The target is the urease accessory protein UreE from Actinomyces naeslundii.

Target sequence: MIIESISGNIHDLPGEDLEDVHVESVVLPLADLTKRIQRVRSDHGTELGIRLAPGAPDLREGDILLRNERGIVVVRLEPTDVLVIAPVTVREMGVVAHNLGNRHLPAQFFGPAEPFPGLEGHDGVMVIQYDHTAEHYLEHLGVRHARMERSMPVPFRHAEHTH

Starting binder sequence: SFEAELRARARAEFEKLSDAEIDEQIALYIRLLRESGYKDKIARIILDVLLRIRDKRRREAAQ

Predicted structure:
Amino acid sequence: MIIESISGNIHDLPGEDLEDVHVESVVLPLADLTKRIQRVRSDHGTELGIRLAPGAPDLREGDILLRNERGIVVVRLEPTDVLVIAPVTVREMGVVAHNLGNRHLPAQFFGPAEPFPGLEGHDGVMVIQYDHTAEHYLEHLGVRHARMERSMPVPFRHAEHTH
Amino acid sequence: SFEAELRARARAEFEKLSDAEIDEQIALYIRLLRESGYKDKIARIILDVLLRIRDKRRREAAQ
Repeated sequence: MIIESISGNIHDLPGEDLEDVHVESVVLPLADLTKRIQRVRSDHGTELGIRLAPGAPDLREGDILLRNERGIVVVRLEPTDVLVIAPVTVREMGVVAHNLGNRHLPAQFFGPAEPFPGLEGHDGVMVIQYDHTAEHYLEHLGVRHARMERSMPVPFRHAEHTH
Repeated sequence: SFEAELRARARAEFEKLSDAEIDEQIALYIRLLRESGYKDKIARIILDVLLRIRDKRRREAAQ
């Protein structure tokens, strides 16, 4: 079966109780959300082809690939292997973010209210996809960090300023 | 039914876990399911429970 368009997203539906609905989950790593053409397999072993138009939006966690009388097939984002970096001063954050940015490592930033295990009391973090060279750099500098599996809210993206 | 009882027990057990521990369990059960060629029905059920807990916690955090 070939899926050429997305039928909606389960997270856009208010108060939906999926307990009574047959749900098959297509579990994808974060990097695969940008692939418009791919073969995928549901948690029930069902194989599907995805073939989205070049201008279509990227896949998202909760996207409905198929909806029929039997149930739904939904995209699920697997946790990402990340490096969470918790510098203790603004200067230290600036040094690290500039260095890792120069290496073209896309990052997401979170404030002190967001919990990260092993980094309690942090003043804000920089999160990147795990990279062993970045880890080595942080160890050399003695910068506080942790490696973990994390469900990321959005894909990692490079900043674009081209018109 | 066996499935209903399994879901209830898994839910009660996993609701005690932190968000980080939930993510670790999701990653584990994805690997188990893939290693079985998607034939491990118990792993599939447990993964579904974990994903629904993650969905619920995300909705509550957004409010």

All structures and effects on binding described here are computed predictions, not laboratory measurements.

## Candidate 1

The binder's Glu24, in helix 2, has no steady contact with the target. What does Glu24→Gln do?

Result: The calculation favors it, and it becomes the running best. Gln24 only grazes the target's Glu149, so the gain may come from removing a negative charge near that acidic residue.

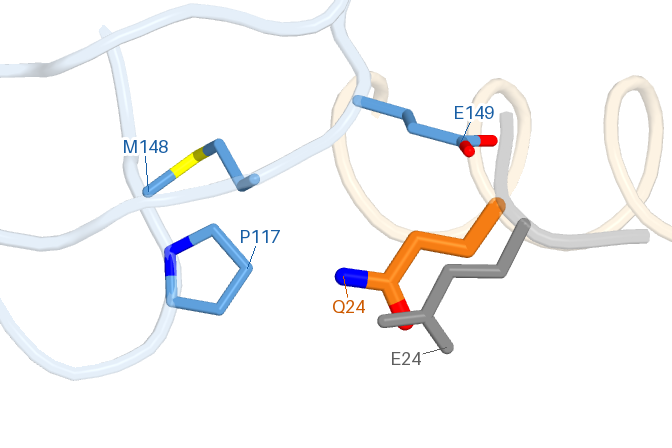
Glu24→Gln near the target's Pro117, Met148 and Glu149, with the old side chain gray, the new one orange and target residues blue. Only one of the repeated predictions is pictured each time, with dashes for its possible hydrogen bonds; the text counts only contacts that most of the models share.

## Candidate 2

Binder Arg34 (helix 2) hydrogen-bonds to the target's Val27 backbone and forms a salt bridge with its Glu78, while binder Arg58 (helix 3) pairs with target Glu61. How do Arg34→His and Arg58→His fare together?

Result: They are strongly disfavored. His34 has no stable partner, and His58 rests against the target's His11 and Pro153. Histidine, shorter and mostly uncharged, probably cannot stand in for arginine at one or both sites.

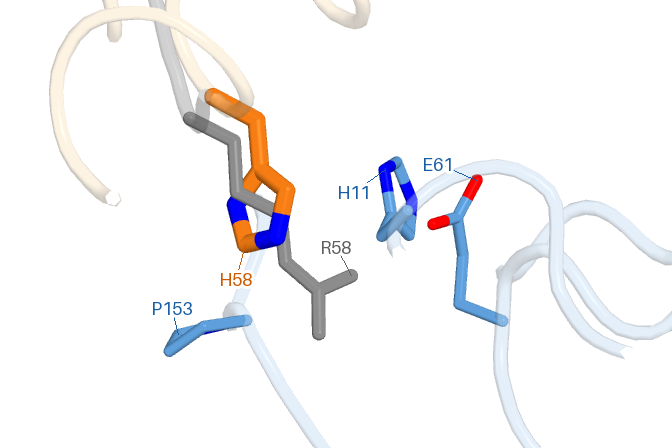
Arg58→His with the target's His11, Glu61 and Pro153.

## Candidate 3

The binder's loop residue Gly37 brushes target Arg41, and its Arg52 (helix 3) hydrogen-bonds to the target backbone at Leu18 and Val21. What follows from Gly37→Gln with Arg52→Met?

Result: The calculation disfavors this pair by a wide margin. Neither new residue holds a contact. Methionine cannot donate arginine's hydrogen bonds, a likely cost, though losing the flexible glycine may also matter.

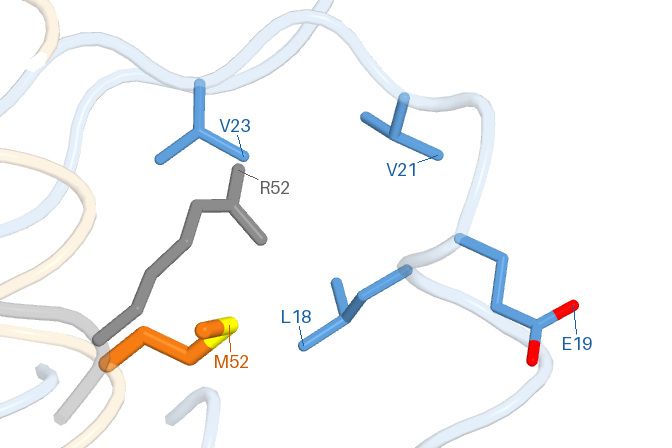
Arg52→Met with the target's Leu18, Glu19, Val21 and Val23.

## Candidate 4

In binder helix 3, Arg44 lies against the target's Asp43 and His44, and Asp55 forms a salt bridge with target Arg76 while close to the like-charged target Glu61. What about Arg44→Asp plus Asp55→Tyr?

Result: This candidate is heavily disfavored, and the binder cannot be placed reliably. An acid facing target Asp43 and the removal of a salt bridge are both plausible causes.

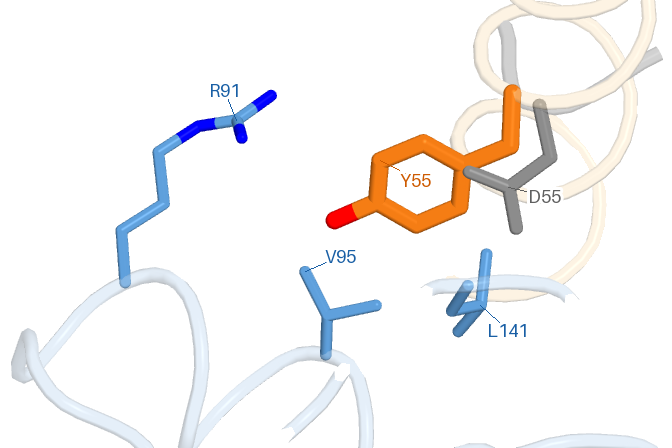
Asp55→Tyr, with the old binder laid onto the new pose, near the target's Arg91, Val95 and Leu141.

## Candidate 5

Binder Arg44 contacts the target's Asp43 and His44, and binder Asp48, a turn along helix 3, lightly touches target Val23. How does the calculation treat Arg44→Leu with Asp48→Val?

Result: It strongly disfavors them and finds no dependable binding arrangement. Hydrophobic side chains may suit this partly polar patch poorly, but the two effects cannot be separated.

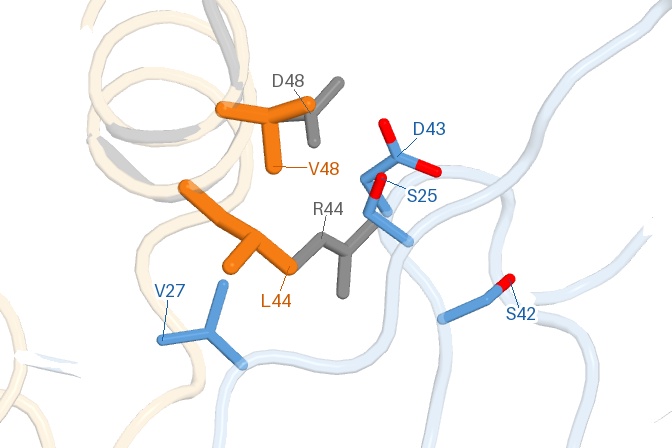
Arg44→Leu and Asp48→Val, with the old binder laid onto the new pose, near the target's Ser25, Val27, Ser42 and Asp43.

## Candidate 6

On binder helix 3, Leu51 leans on target Arg76. Binder Arg54 pairs with the target's Glu61 and hydrogen-bonds to its Ser151 and Leu77 backbone. What happens with Leu51→Phe and Arg54→Gln?

Result: The pair is favored, and both replacements join the running best. Phe51 spreads across the target's Ser25, Val27 and Arg76, while Gln54 just reaches target Ser151. The ring's broader packing may outweigh the lost polar contacts.

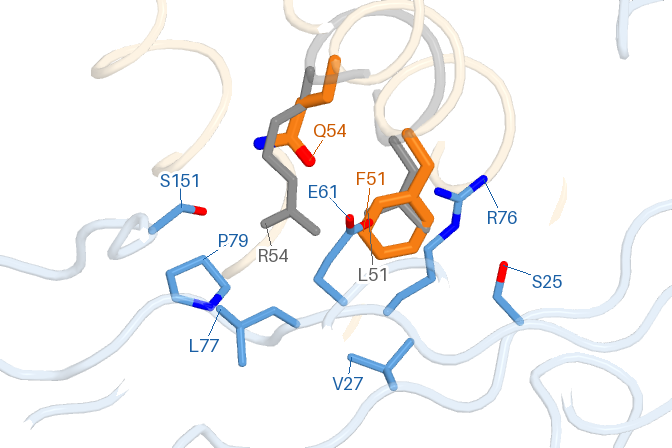
Leu51→Phe and Arg54→Gln with target residues including Ser25, Val27, Glu61, Arg76 and Ser151.

## Candidate 7

Neither Leu32 (helix 2) nor Lys41 (helix 3) of the binder steadily touches the target. What is the effect of Leu32→Ala with Lys41→Glu?

Result: The calculation is about indifferent, so the running best stays. The new residues make no steady contact either, which probably explains the tolerance.

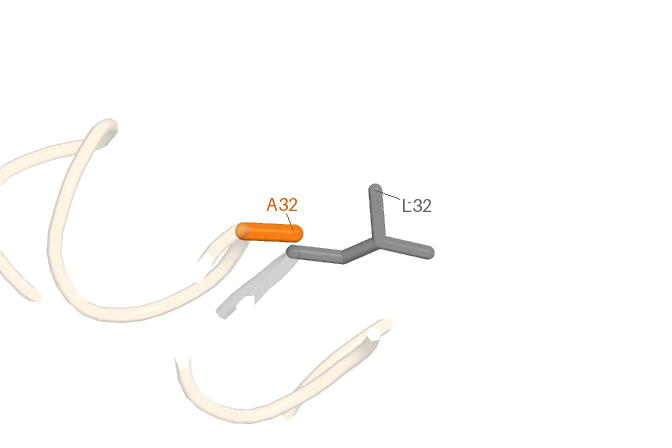
Leu32→Ala, with no target residue close enough to draw.

## Candidate 8

Binder Asp23 (helix 2) forms a salt bridge with target Arg150 and hydrogen-bonds to the side chain and backbone of target Ser151. Binder Arg58 pairs with the target's Glu61, near its Arg76. How do Asp23→Arg and Arg58→Asn perform?

Result: They are sharply disfavored. Arg23 puts a positive charge beside target Arg150, and Asn58 has no lasting contact. Turning attraction into repulsion probably contributes.

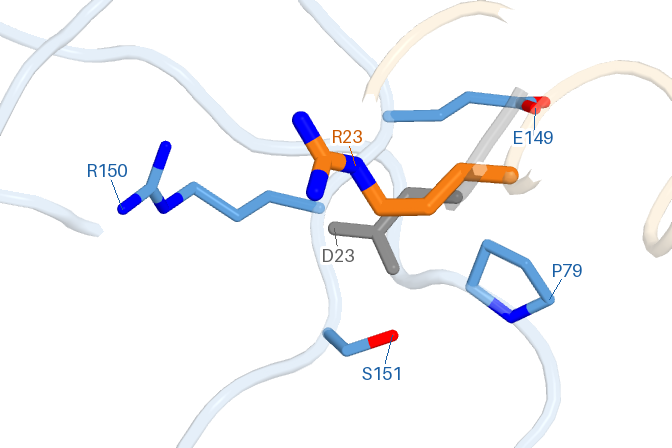
Asp23→Arg with the target's Pro79, Glu149, Arg150 and Ser151.

## Candidate 9

The binder's Ile30 (helix 2) sits against target Val27, and its Gln54 skims target Ser151. What do Ile30→Phe and Gln54→Ser bring?

Result: The pair is neither favored nor disfavored, and is not kept. Phe30 touches the target's Val27 and Glu78, while Ser54 has no steady partner. Position 30 seems to have room for a ring, and Gln54 apparently offers little to lose.

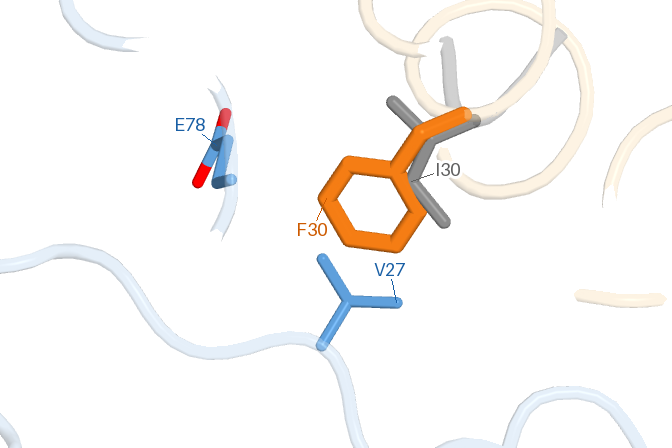
Ile30→Phe with the target's Val27 and Glu78.

## Candidate 10

Binder Phe51 covers the target's Ser25, Val27 and Arg76. What does the reversal Phe51→Leu do alone?

Result: The calculation disfavors it, so Phe51 stays. Leucine reaches only target Arg76, and binder Arg52 loses its hydrogen bonds to the target backbone. This isolates the value of phenylalanine, which probably fills the site more fully.

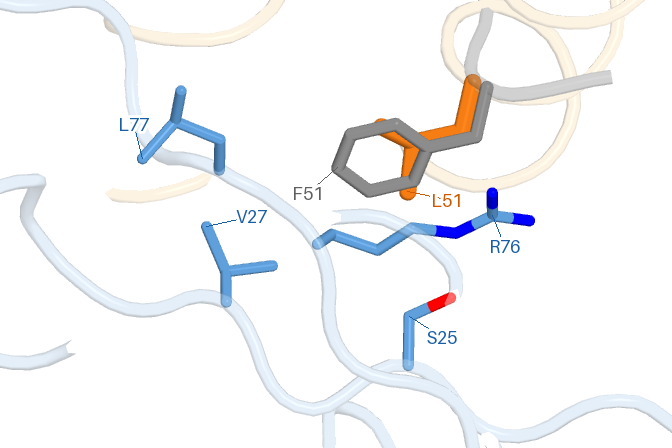
Phe51→Leu with the target's Ser25, Val27, Arg76 and Leu77.

## Candidate 11

Binder Arg52 bonds to the target backbone at Leu18 and Val21, and binder Arg58 pairs with target Glu61. What if both charges are reversed, by Arg52→Glu and Arg58→Asp?

Result: The change is strongly disfavored, leaving the binder's placement uncertain. Acids cannot donate hydrogen bonds to backbone carbonyls and are likely repelled by this acidic surface.

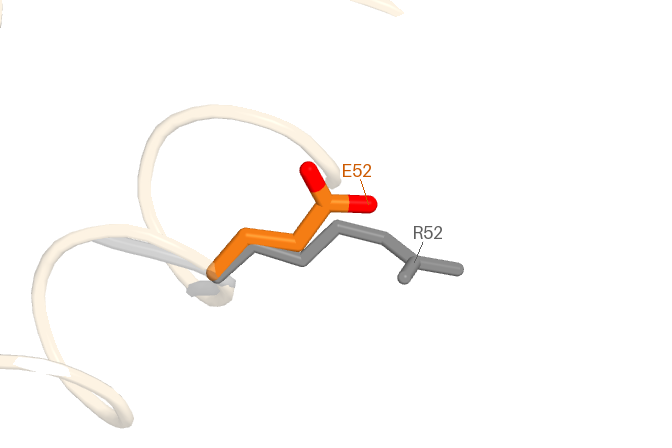
Arg52→Glu, with the old binder laid onto the new pose and no target residue close enough to draw.

## Candidate 12

The binder's Ile26 (helix 2) nestles against target Pro79, while its Arg52 holds the target backbone at Leu18 and Val21. Where do Ile26→Tyr and Arg52→His lead?

Result: The calculation heavily disfavors them and yields no trustworthy pose. Histidine may be too short to reach the backbone, or tyrosine too bulky beside the proline.

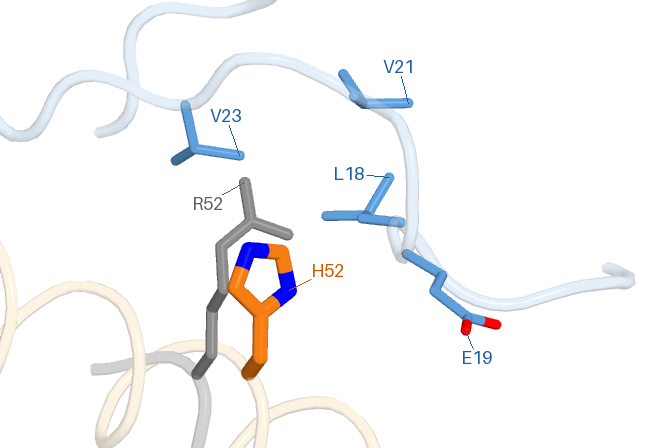
Arg52→His with the target's Leu18, Glu19, Val21 and Val23.

## Candidate 13

In binder helix 2, Asp19 lies near the like-charged target Glu114, and Ala27 touches target Glu149. How does Asp19→Val with Ala27→Asn compare with the running best?

Result: It is disfavored. Val19 has no steady contact, while Asn27 meets the target's Pro79 and hydrogen-bonds to its Glu149. Binder Ala20 loses contact with the target's Pro117 and Arg150, suggesting that the helix sits less snugly.

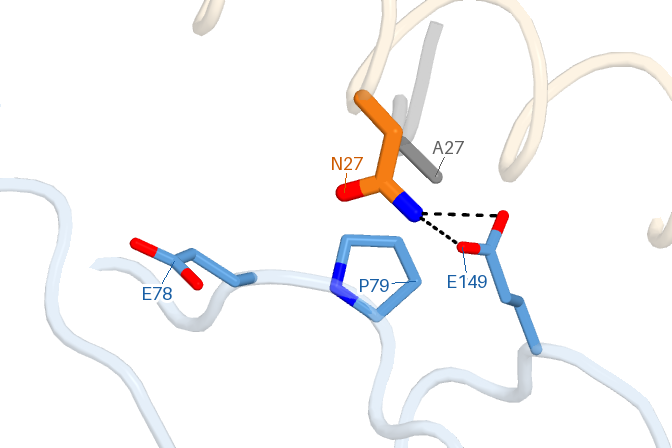
Ala27→Asn with the target's Glu78, Pro79 and Glu149.

## Candidate 14

Also in binder helix 2, Leu28 has no regular target partner, and Ile30 contacts target Val27. What comes of Leu28→Tyr and Ile30→Thr?

Result: The calculation shows no clear preference, and neither is carried forward. Tyr28 stays clear of the target, and Thr30 still touches target Val27. Threonine, branched like isoleucine, appears sufficient for that contact.

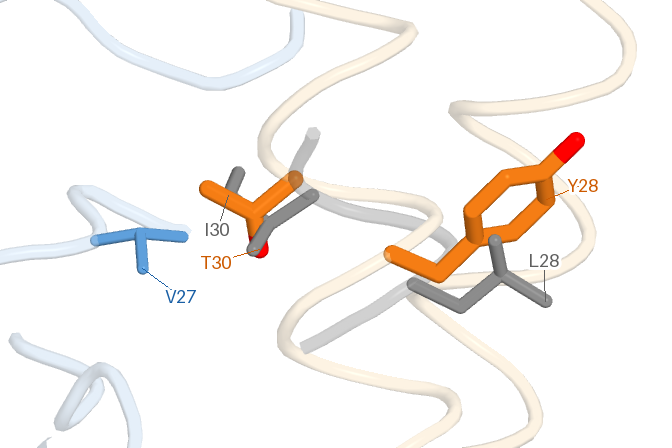
Leu28→Tyr and Ile30→Thr with the target's Val27.

## Candidate 15

Binder Ala27 rests on target Glu149, and binder Arg58 forms a salt bridge with target Glu61. How are Ala27→His and Arg58→Leu judged?

Result: The calculation disfavors the pair. His27 adds a hydrogen bond to target Glu149, Leu58 only grazes the target's His11 and Glu61, and binder Asp23 loses its salt bridge. Crowding at position 27 or lost polar contacts at 58 could be responsible.

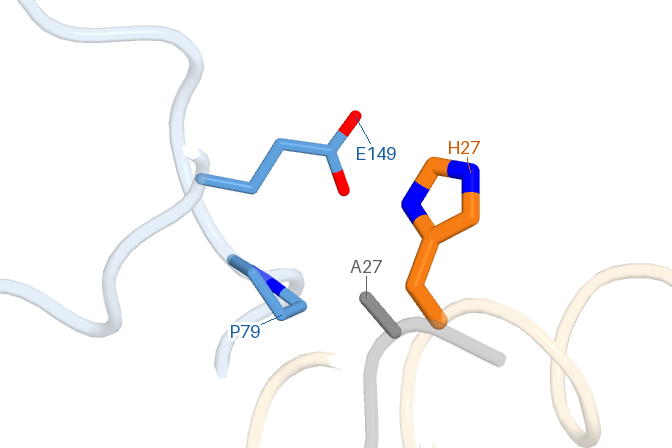
Ala27→His with the target's Pro79 and Glu149.

## Candidate 16

Binder Ala20 (helix 2) fits against the target's Pro117 and Arg150, and binder Arg44 against target Asp43 and His44. What do Ala20→Glu and Arg44→Lys do?

Result: They are disfavored by a large margin. Glu20 gains a salt bridge to target Arg150 as binder Asp23 loses its own. Lys44 bonds to the target's Asp43 backbone but leaves its His44. The two binder acids may compete, and lysine may pack less well than arginine's flat tip.

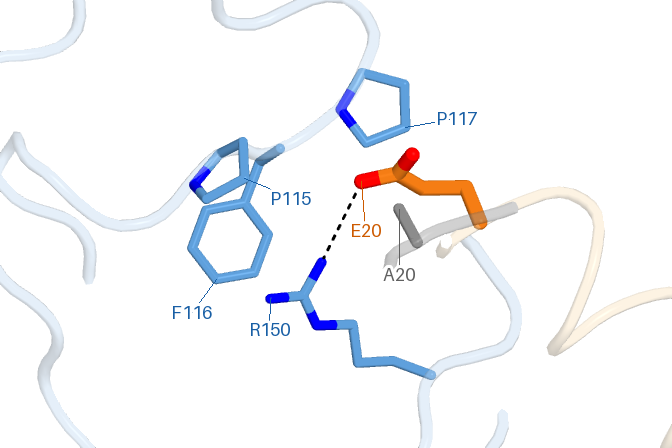
Ala20→Glu with the target's Pro115, Phe116, Pro117 and Arg150.

## Candidate 17

Ile46 and Arg57, in binder helix 3, have no steady target contacts. What is the effect of Ile46→Thr with Arg57→Ile?

Result: The calculation favors the pair, and both enter the running best. Neither new residue engages the target, so their own contacts do not explain the gain. Elsewhere, binder Asp19 pairs with target Arg150 and binder Arg44 hydrogen-bonds to target His44, while the binder's Phe51 and Arg58 let go of target Ser25 and Glu61, respectively. The effect may be indirect.

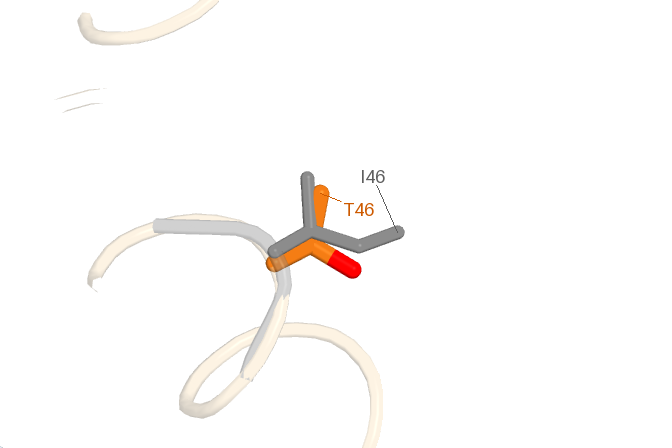
Ile46→Thr, with no target residue close enough to draw.

## Candidate 18

Binder Gln24 now hydrogen-bonds to the backbone of target Glu149. What does the reversal Gln24→Glu do?

Result: It comes out about level, and Gln24 stays. Glu24 makes the same hydrogen bond and also lies against target Glu149. Glutamine's earlier advantage therefore seems to depend on the surrounding design, and charge repulsion alone does not account for it.

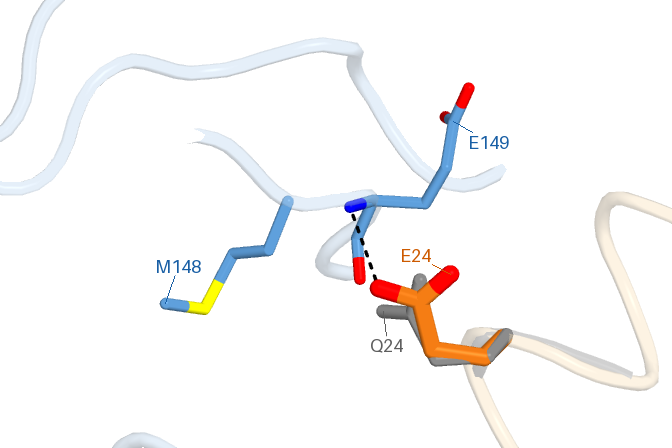
Gln24→Glu with the target's Met148 and Glu149.

## What this target wants

The best design overall is candidate 17, which the calculation strongly favors over the start. It carries Glu24→Gln, Ile46→Thr, Leu51→Phe, Arg54→Gln and Arg57→Ile, and its interface is predicted with confidence.

Final binder sequence: SFEAELRARARAEFEKLSDAEIDQQIALYIRLLRESGYKDKIARITLDVLFRIQDKIRREAAQ

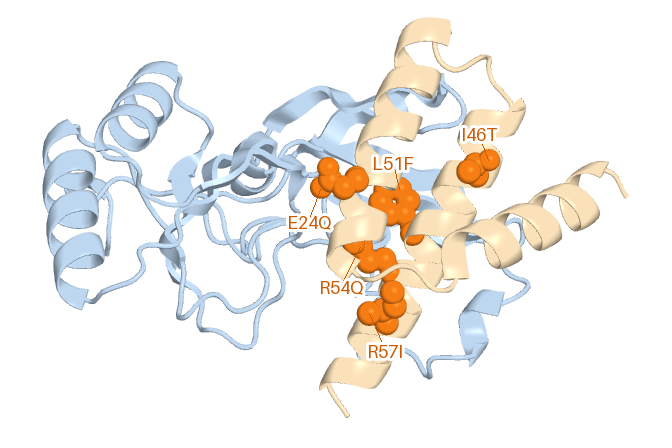
The whole final complex, with the target pale blue, the binder pale orange and side chains that differ from the start as orange spheres.

The predictions favor an interface carried by binder helices 2 and 3. On helix 2, the preferred designs keep an acid at 23 for the target's Arg150 and Ser151, small alanines at 20 and 27, isoleucine at 26 against target Pro79, and arginine at 34 for target Glu78. Binder Tyr38, never varied, meets the target's Arg41 and Asp43 from the connecting loop.

On helix 3, the clearest preference is phenylalanine over leucine at 51, against the target's Val27 and Arg76. The predictions also favor keeping arginine at 44 for target Asp43 and His44, at 52 for the target backbone at Leu18 and Val21, and at 58, whose partner varies. Binder positions 28, 30, 32, 41 and 54 appear more tolerant.

The calculation disfavors candidates that reverse the charge at binder position 23, replace the arginines at 34, 44, 52 or 58, or enlarge the alanines at 20 and 27, even when a new hydrogen bond or salt bridge appears. These warnings all come from paired replacements, so each position's share remains an inference.